Client: How does a binder grip a surface where negatively charged aspartates lie among greasy side chains? The target is a phage gp6-like head-tail connector protein from Rhizobium rhizogenes.

Target sequence: MLDPIDLVTLEAAKRRLRILHDDEDDSIQDMVTEASAAIIDYVKLDDDELAALSGIQQHTARLACLNLVKWLYNDKDGQLGVKVASGYLPESVTMGLHRIRMPALA

Starting nanobody: QVQLVESGGGLVQAGGSLRLSCAASGSVSSIYSMGWYRQAPGKQRDFLAVIYSGGSTNYADSVKGRFTISRDNAKNTAYLQMNSLKVEDTAVYYCAASLQDDPFKRYWGQGTQVTVSS

The two are predicted to dock like this:
């Protein structure tokens, strides 16, 4: 069951994209949710672990999420969206996430 | 800090309707999202619906078309209108909220029981 935990707000995403109108709010909110899910899946943390992240770690996750939203927003033919759905994240998004990624416990 | 109190649960026959309410108090001006979840005995908690401060909504596929989330900003209250209820909808229903300044943390209500009889 998909649980829409959002790492950033719609307003933060619109500020990053420099969008001042509301015409694309539903679409941008969907991108925020998709990007957040991809980041959470990449770092493999549950709710309690996410809430326990340090301020610096949370900031890093927010920046990664905003970068991914920017990539999705500029993805005119949808090819990045297909790759993200299959588990791919651009290196510019994953660069700082190594510091918070938890190895799977055996 | 936000506190959430659910109400409106109860016993209903299959095919019937219920409306759940979730009243928020505390730092309500900073609420980013309010959502509804449910948990049946022995199962994981399932997402049902979410409404964002800008009015956008999203639904789980299992309830799309039957359940409608809405909010009354003046009362800081979210509602879940549940129609065409089935026995499988029997669960404890939870309200959740997130805040704009700390979206990594969710606040939960204590839950309200919904029982659908055949």
């Amino acid at each position: 069951m998909l649980d829409p935990i959002d790492l950033v707000t719609l307003e933060a995403a619109k500020r990053r994209l420099r969008i001042l109108h509301d015409d694309e709010d539903d679409s941008i909110q969907d991108m925020v949710t998709e990007a957040s899910a991809a980041i959470i899946d990449y770092v493999k943390l549950d709710d309690d672990e996410l809430a326990a992240l340090s301020g610096i770690q949370q900031h890093t996750a927010r920046l990664a999420c905003l970068n991914l939203v920017k990539w999705l927003y500029n993805d005119k033919d949808g090819q990045l969206g297909v790759k993200v759905a299959s588990g791919y994240l651009p290196e510019s998004v994953t660069m700082g996430l190594h510091r918070i990624r938890m190895p799977a416990l055996a | 800090q936000v506190q959430l109190v659910e109400s409106g649960g109860g016993l209903v026959q299959a095919g019937g309707s219920l409306r759940l309410s979730c009243a928020a108090s505390g730092s309500v001006s900073s609420i980013y999202s309010m959502g509804w979840y449910r948990q049946a005995p022995g199962k994981q908690r399932d997402f049902l619906a979410v409404i964002y401060s800008g009015g956008s909504t999203n639904y789980a596929d299992s309830v799309k078309g039957r359940f409608t989330i809405s909010r009354d900003n003046a009362k800081n209250t979210a509602y879940l209108q549940m129609n065409s209820l089935k026995v499988e909808d029997t669960a404890v229903y939870y309200c959740a909220a997130s805040l704009q300044d700390d979206p990594f943390k969710r606040y939960w209500g204590q839950g309200t029981q919904v029982t659908v009889s055949s």

Consultant: Burying charged groups costs energy unless they find partners, whereas covering hydrocarbon usually pays. All structures and binding outcomes here are computed predictions, not measurements. Numbering is sequential along each chain, not by antibody convention, and the template means the best design so far.

Client: Binder Tyr52, in CDR2, hydrogen-bonds to target Asp6 and rests against it and Gln29. Does p.Tyr52Leu make a better binder?

Consultant: No, a far worse one is predicted. No reliable bound arrangement emerges. Leucine lacks both ring and hydroxyl, so it probably cannot fill that partly polar site.

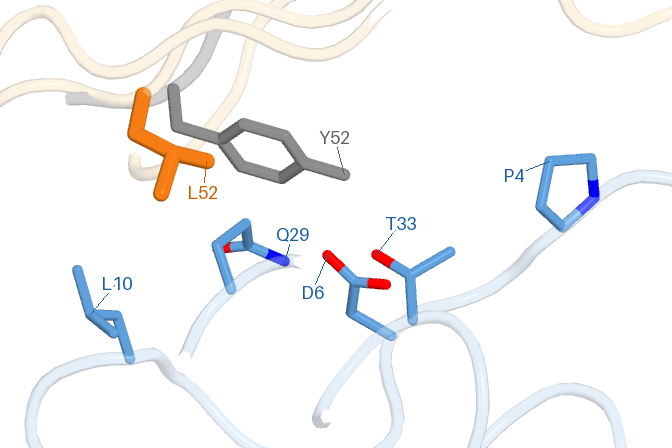
Replacement p.Tyr52Leu is shown with the old side chain gray, the new orange, and target residues, including Asp6 and Gln29, blue. Each close-up shows one of several predicted models, with close polar atoms joined by dashes; the text goes by what most predictions agree on, which may be fewer bonds.

Client: In the binder's CDR3, Ser98 has no steady contact, while Arg106 forms salt bridges with target Asp3 and Asp47 and touches Ile5. How would binding shift with p.Ser98Leu and p.Arg106Lys?

Consultant: It would likely weaken greatly, and the binder's placement becomes uncertain. Lysine keeps the charge but may not span both aspartates, although either replacement could be responsible.

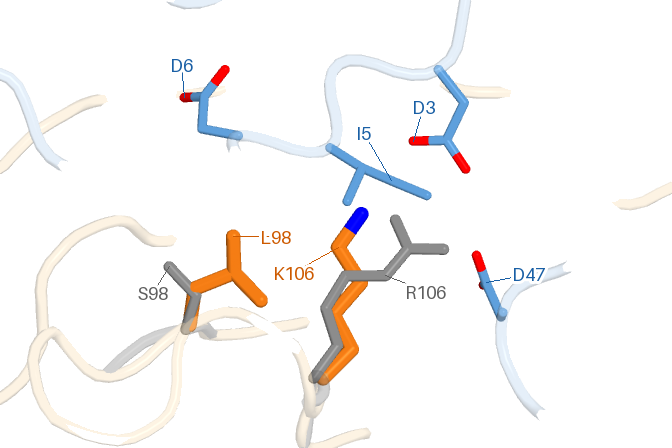
Replacements p.Ser98Leu and p.Arg106Lys are laid onto the earlier pose, with target Asp3, Ile5 and Asp47.

Client: Binder Asp102 grazes target Gln58, and Lys105 has no steady partner. Together, p.Asp102Asn and p.Lys105Arg would impair recognition. True?

Consultant: Not true; predicted recognition improves, and this becomes the template. Asn102 brushes target Gln58 and Arg62, and Arg105 hydrogen-bonds to the backbone of target Ala51. That bond may help, as may shedding negative charge against an acidic target, but neither replacement can be credited alone.

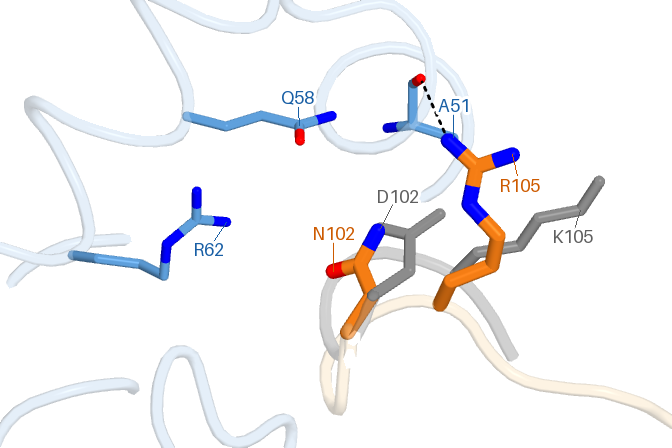
Replacements p.Asp102Asn and p.Lys105Arg appear with target Ala51, Gln58 and Arg62.

Client: Binder Ser56, in CDR2, hydrogen-bonds to target Asp26. Will the target be bound less tightly after p.Ser56Ile?

Consultant: No, more tightly, by prediction, so Ile56 joins the template. It lies against Asp25, Asp26 and Gln29 on a target helix. The wider contact probably outweighs losing the hydrogen bond and binder Tyr32's packing against target Leu10.

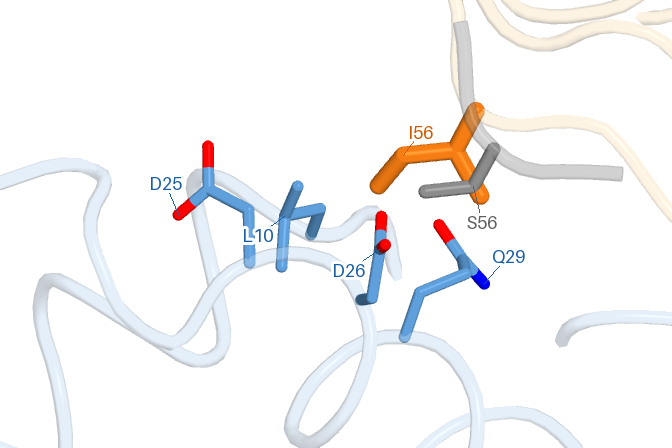
Replacement p.Ser56Ile appears with target Asp25, Asp26 and Gln29.

Client: Binder Tyr32, in CDR1, touches target Thr9 and hydrogen-bonds to Gln29 and the Leu10 backbone. Binder Tyr52 still engages target Asp6 and Gln29. What is expected of p.Tyr32Leu with p.Tyr52Leu?

Consultant: Probably greatly diminished binding, with no dependable docking. Leucine side chains cannot supply those hydrogen bonds. The replacement at 52 is already damaging alone, so the share of position 32 is unclear.

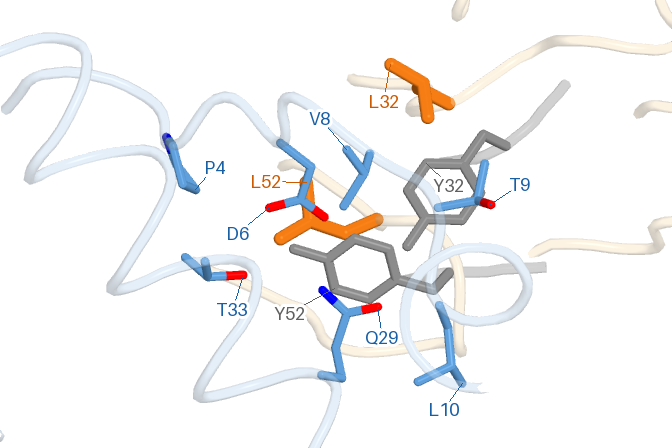
Replacements p.Tyr32Leu and p.Tyr52Leu appear with target Asp6, Thr9, Leu10 and Gln29.

Client: Binder Gln100, in CDR3, now only skims target Thr9. Does p.Gln100Glu make a better binder?

Consultant: No, it is predicted to be about the same, and the template stands. Glutamate skims Thr9 too, presumably too lightly for its charge to matter.

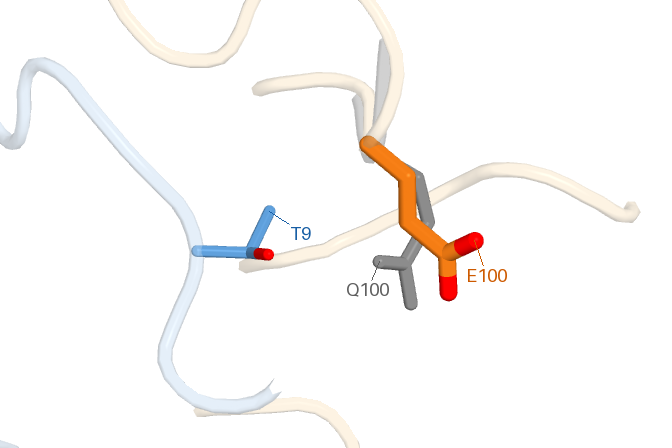
Replacement p.Gln100Glu appears with target Thr9.

Client: Binder Tyr32 holds target Thr9, Leu10 and Gln29, while Tyr59 in CDR2 just reaches target Met1. How would binding shift with p.Tyr32Leu and p.Tyr59Trp?

Consultant: It would likely weaken sharply, leaving no trustworthy complex. Losing Tyr32's hydrogen bonds is a plausible cause, but the bulky tryptophan could contribute.

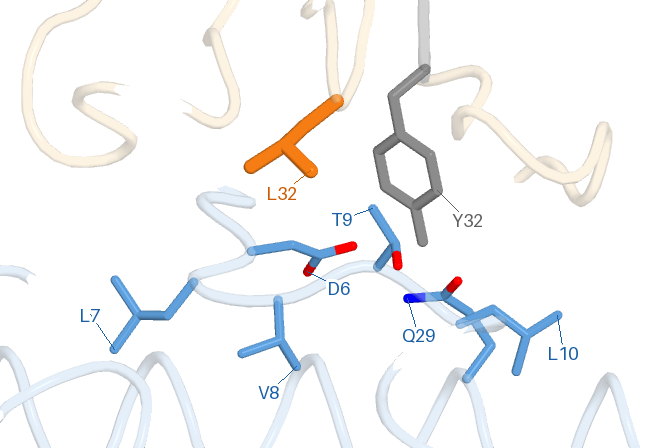
Replacement p.Tyr32Leu appears with target Thr9, Leu10 and Gln29.

Client: Binder Ile56 covers target Asp25, Asp26 and Gln29. Is it true that p.Ile56Thr would impair recognition?

Consultant: Not true; modelled recognition stays about steady, and the template keeps isoleucine. Threonine touches Asp26 and Gln29 and hydrogen-bonds to Asp26, which may offset its smaller surface.

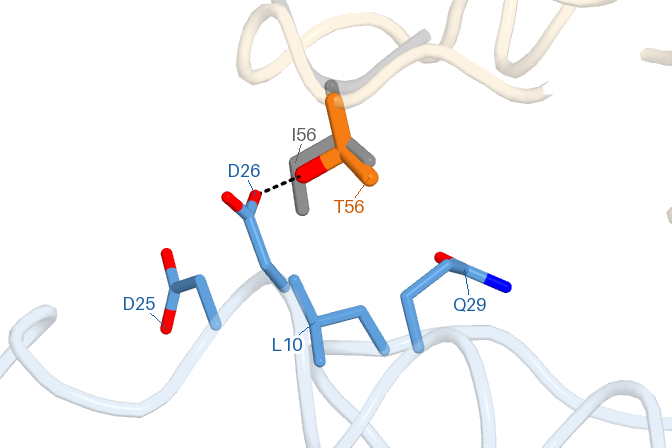
Replacement p.Ile56Thr appears with target Asp25, Asp26 and Gln29.

Client: Binder Pro103, in CDR3, sits against target Val8 in this template. Will the target be bound less tightly after p.Pro103Leu?

Consultant: No, tighter binding is predicted, and this design becomes the template. Leu103 spreads across target Asp6, Val8 and Thr9. Its neighbour Phe104 loses a backbone hydrogen bond with target Asp6 but gains contact with Leu53, Ala61 and Arg62. Leucine reaches farther, and removing proline's constraint may let the phenyl ring settle in.

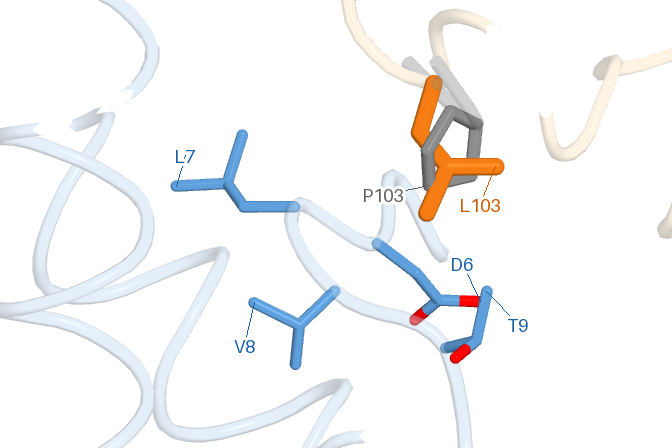
Replacement p.Pro103Leu appears with target Asp6, Leu7, Val8 and Thr9.

Client: Binder Tyr52 retains its hydrogen bond to target Asp6 and its contact with Gln29. What is the expected outcome of p.Tyr52Ala?

Consultant: Probably diminished binding. Alanine makes no lasting contact. Binder Val50 also loses target Pro4, Ile56 loses target Asp26, and Asn58 loses its hydrogen bond to target Asp30, suggesting that the tyrosine helps seat the surrounding CDR2.

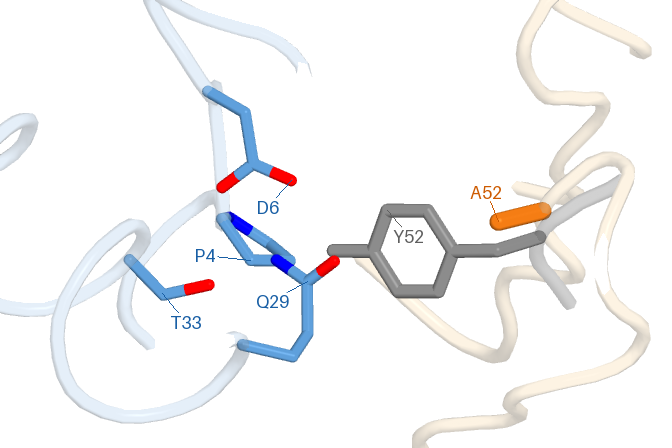
Replacement p.Tyr52Ala appears with target Pro4, Asp6 and Gln29.

Client: Binder Val28, in CDR1, has no steady target contact. Does p.Val28Thr improve the binder?

Consultant: No, the prediction hardly differs, so valine stays. Threonine finds no partner either. Binder Ile56 loses touch with target Asp26, apparently at little cost.

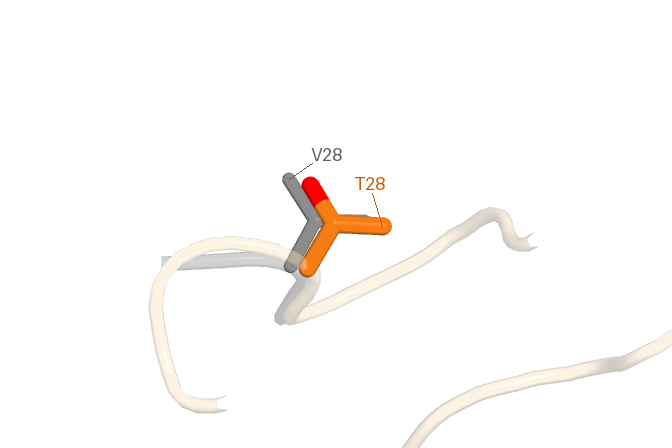
Replacement p.Val28Thr appears with no target residue close enough to draw.

Client: Binder Ser53, in CDR2, also lacks a regular partner. How would binding shift with p.Ser53Asn?

Consultant: It would probably not shift, and serine stays. Asparagine remains unengaged, so its amide seems to add nothing.

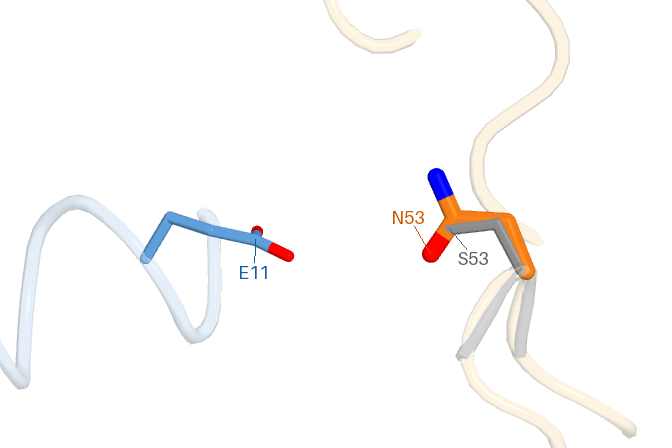
Replacement p.Ser53Asn appears with target Glu11.

Client: Binder Ser98 still makes no consistent contact. Replacement p.Ser98Thr would impair recognition. True?

Consultant: Not true; computed recognition holds roughly level, and the template is unchanged. Threonine gains no contact, and its extra methyl appears tolerated, which says little about the larger leucine.

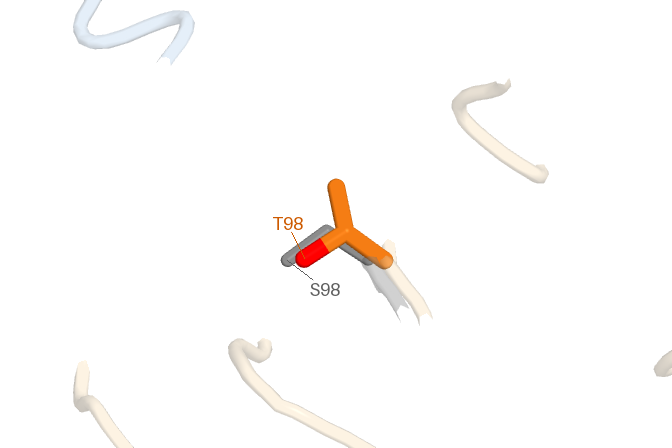
Replacement p.Ser98Thr appears with no target residue within drawing range.

Client: Neither Val28 nor Ser98 of the binder steadily engages the target. Will binding be looser with p.Val28Thr and p.Ser98Thr together?

Consultant: No, it is expected to be about equally tight, and neither is kept. Both threonines stay disengaged, which probably explains why pairing them adds nothing.

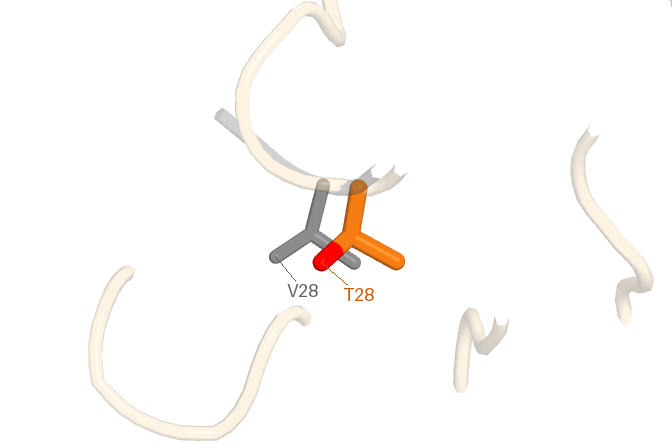
Replacement p.Val28Thr is shown without target residues, none being near enough.

Client: What is expected of p.Tyr52Asp, where the binder's tyrosine meets target Asp6 and Gln29?

Consultant: Probably severely diminished binding, with no convincing placement. Aspartate removes the ring and would bring negative charge near target Asp6. Repulsion may compound the loss of fit suggested by leucine and alanine.

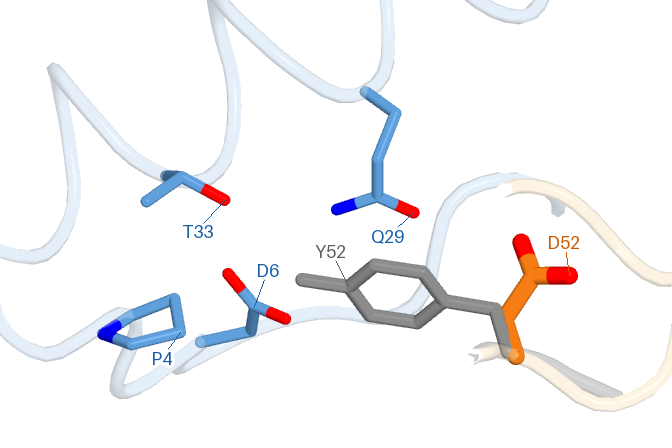
Replacement p.Tyr52Asp is laid onto the earlier pose, with target Pro4, Asp6 and Gln29.

Client: Binder Arg106 bridges target Asp3 and Asp47 and leans on Ile5. Does p.Arg106His make a better binder?

Consultant: No, a much worse one, by prediction. Histidine keeps the Ile5 contact but loses the salt bridges. Binder Asn58 lets go of target Met1 and Asp30, although binder Tyr37 gains target Pro4. Histidine is shorter and mostly neutral, so arginine's reach and charged, forked tip probably matter, which also fits the lysine design.

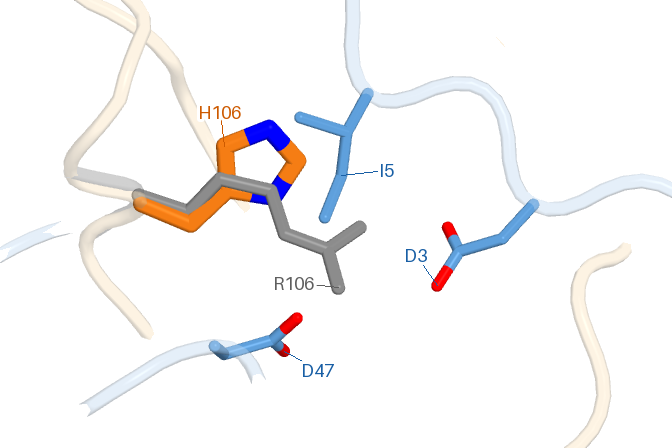
Replacement p.Arg106His appears with target Asp3, Ile5 and Asp47.

Client: Binder Ile56 lies along target Asp25, Asp26 and Gln29. How would binding shift with p.Ile56Asn?

Consultant: It would probably hardly shift, so isoleucine remains. Asparagine touches the same residues only faintly, and the contacts don't fully explain the tie. Since threonine also serves, extending beyond serine may matter more than hydrophobicity.

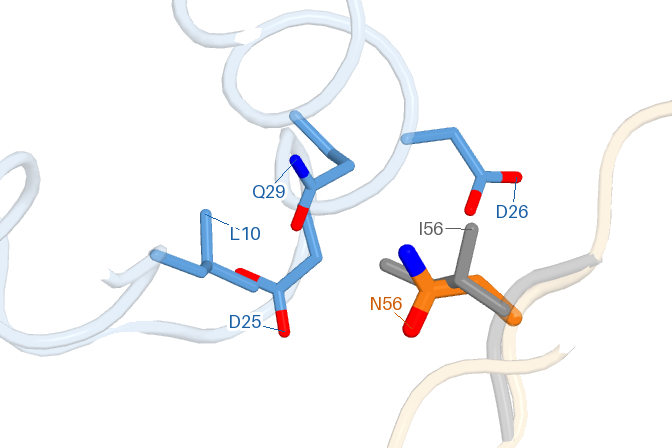
Replacement p.Ile56Asn appears with target Asp25, Asp26 and Gln29.

Client: Which design is best overall?

Consultant: The one carrying p.Ser56Ile, p.Asp102Asn, p.Pro103Leu and p.Lys105Arg. It is predicted to bind far better than the start, with a confidently modelled interface.

Final sequence: QVQLVESGGGLVQAGGSLRLSCAASGSVSSIYSMGWYRQAPGKQRDFLAVIYSGGITNYADSVKGRFTISRDNAKNTAYLQMNSLKVEDTAVYYCAASLQDNLFRRYWGQGTQVTVSS

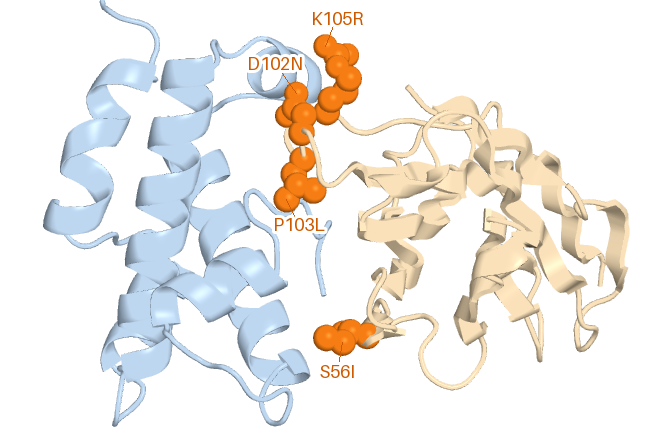
The whole final complex shows the target pale blue, the binder pale orange, and side chains differing from the start as orange spheres.

Client: So what does this target want from a binder?

Consultant: The predictions favor Tyr52, offering a ring and hydroxyl to target Asp6 and Gln29, and Arg106, pairing with target Asp3 and Asp47. They also support keeping Tyr32's hydrogen bonds, though only through paired replacements. Binder Phe104 covers a largely hydrophobic patch, and framework Tyr37 and Phe47 meet the target's N-terminus, but their importance is inferred from contacts alone.

Around that core, the predictions prefer leucine to proline at binder position 103, something larger than serine at 56, and Asn102 together with Arg105. Avoid aliphatic or acidic side chains at 52 and giving up arginine at 106, and expect little from modest changes at 28, 53, 98 or 100.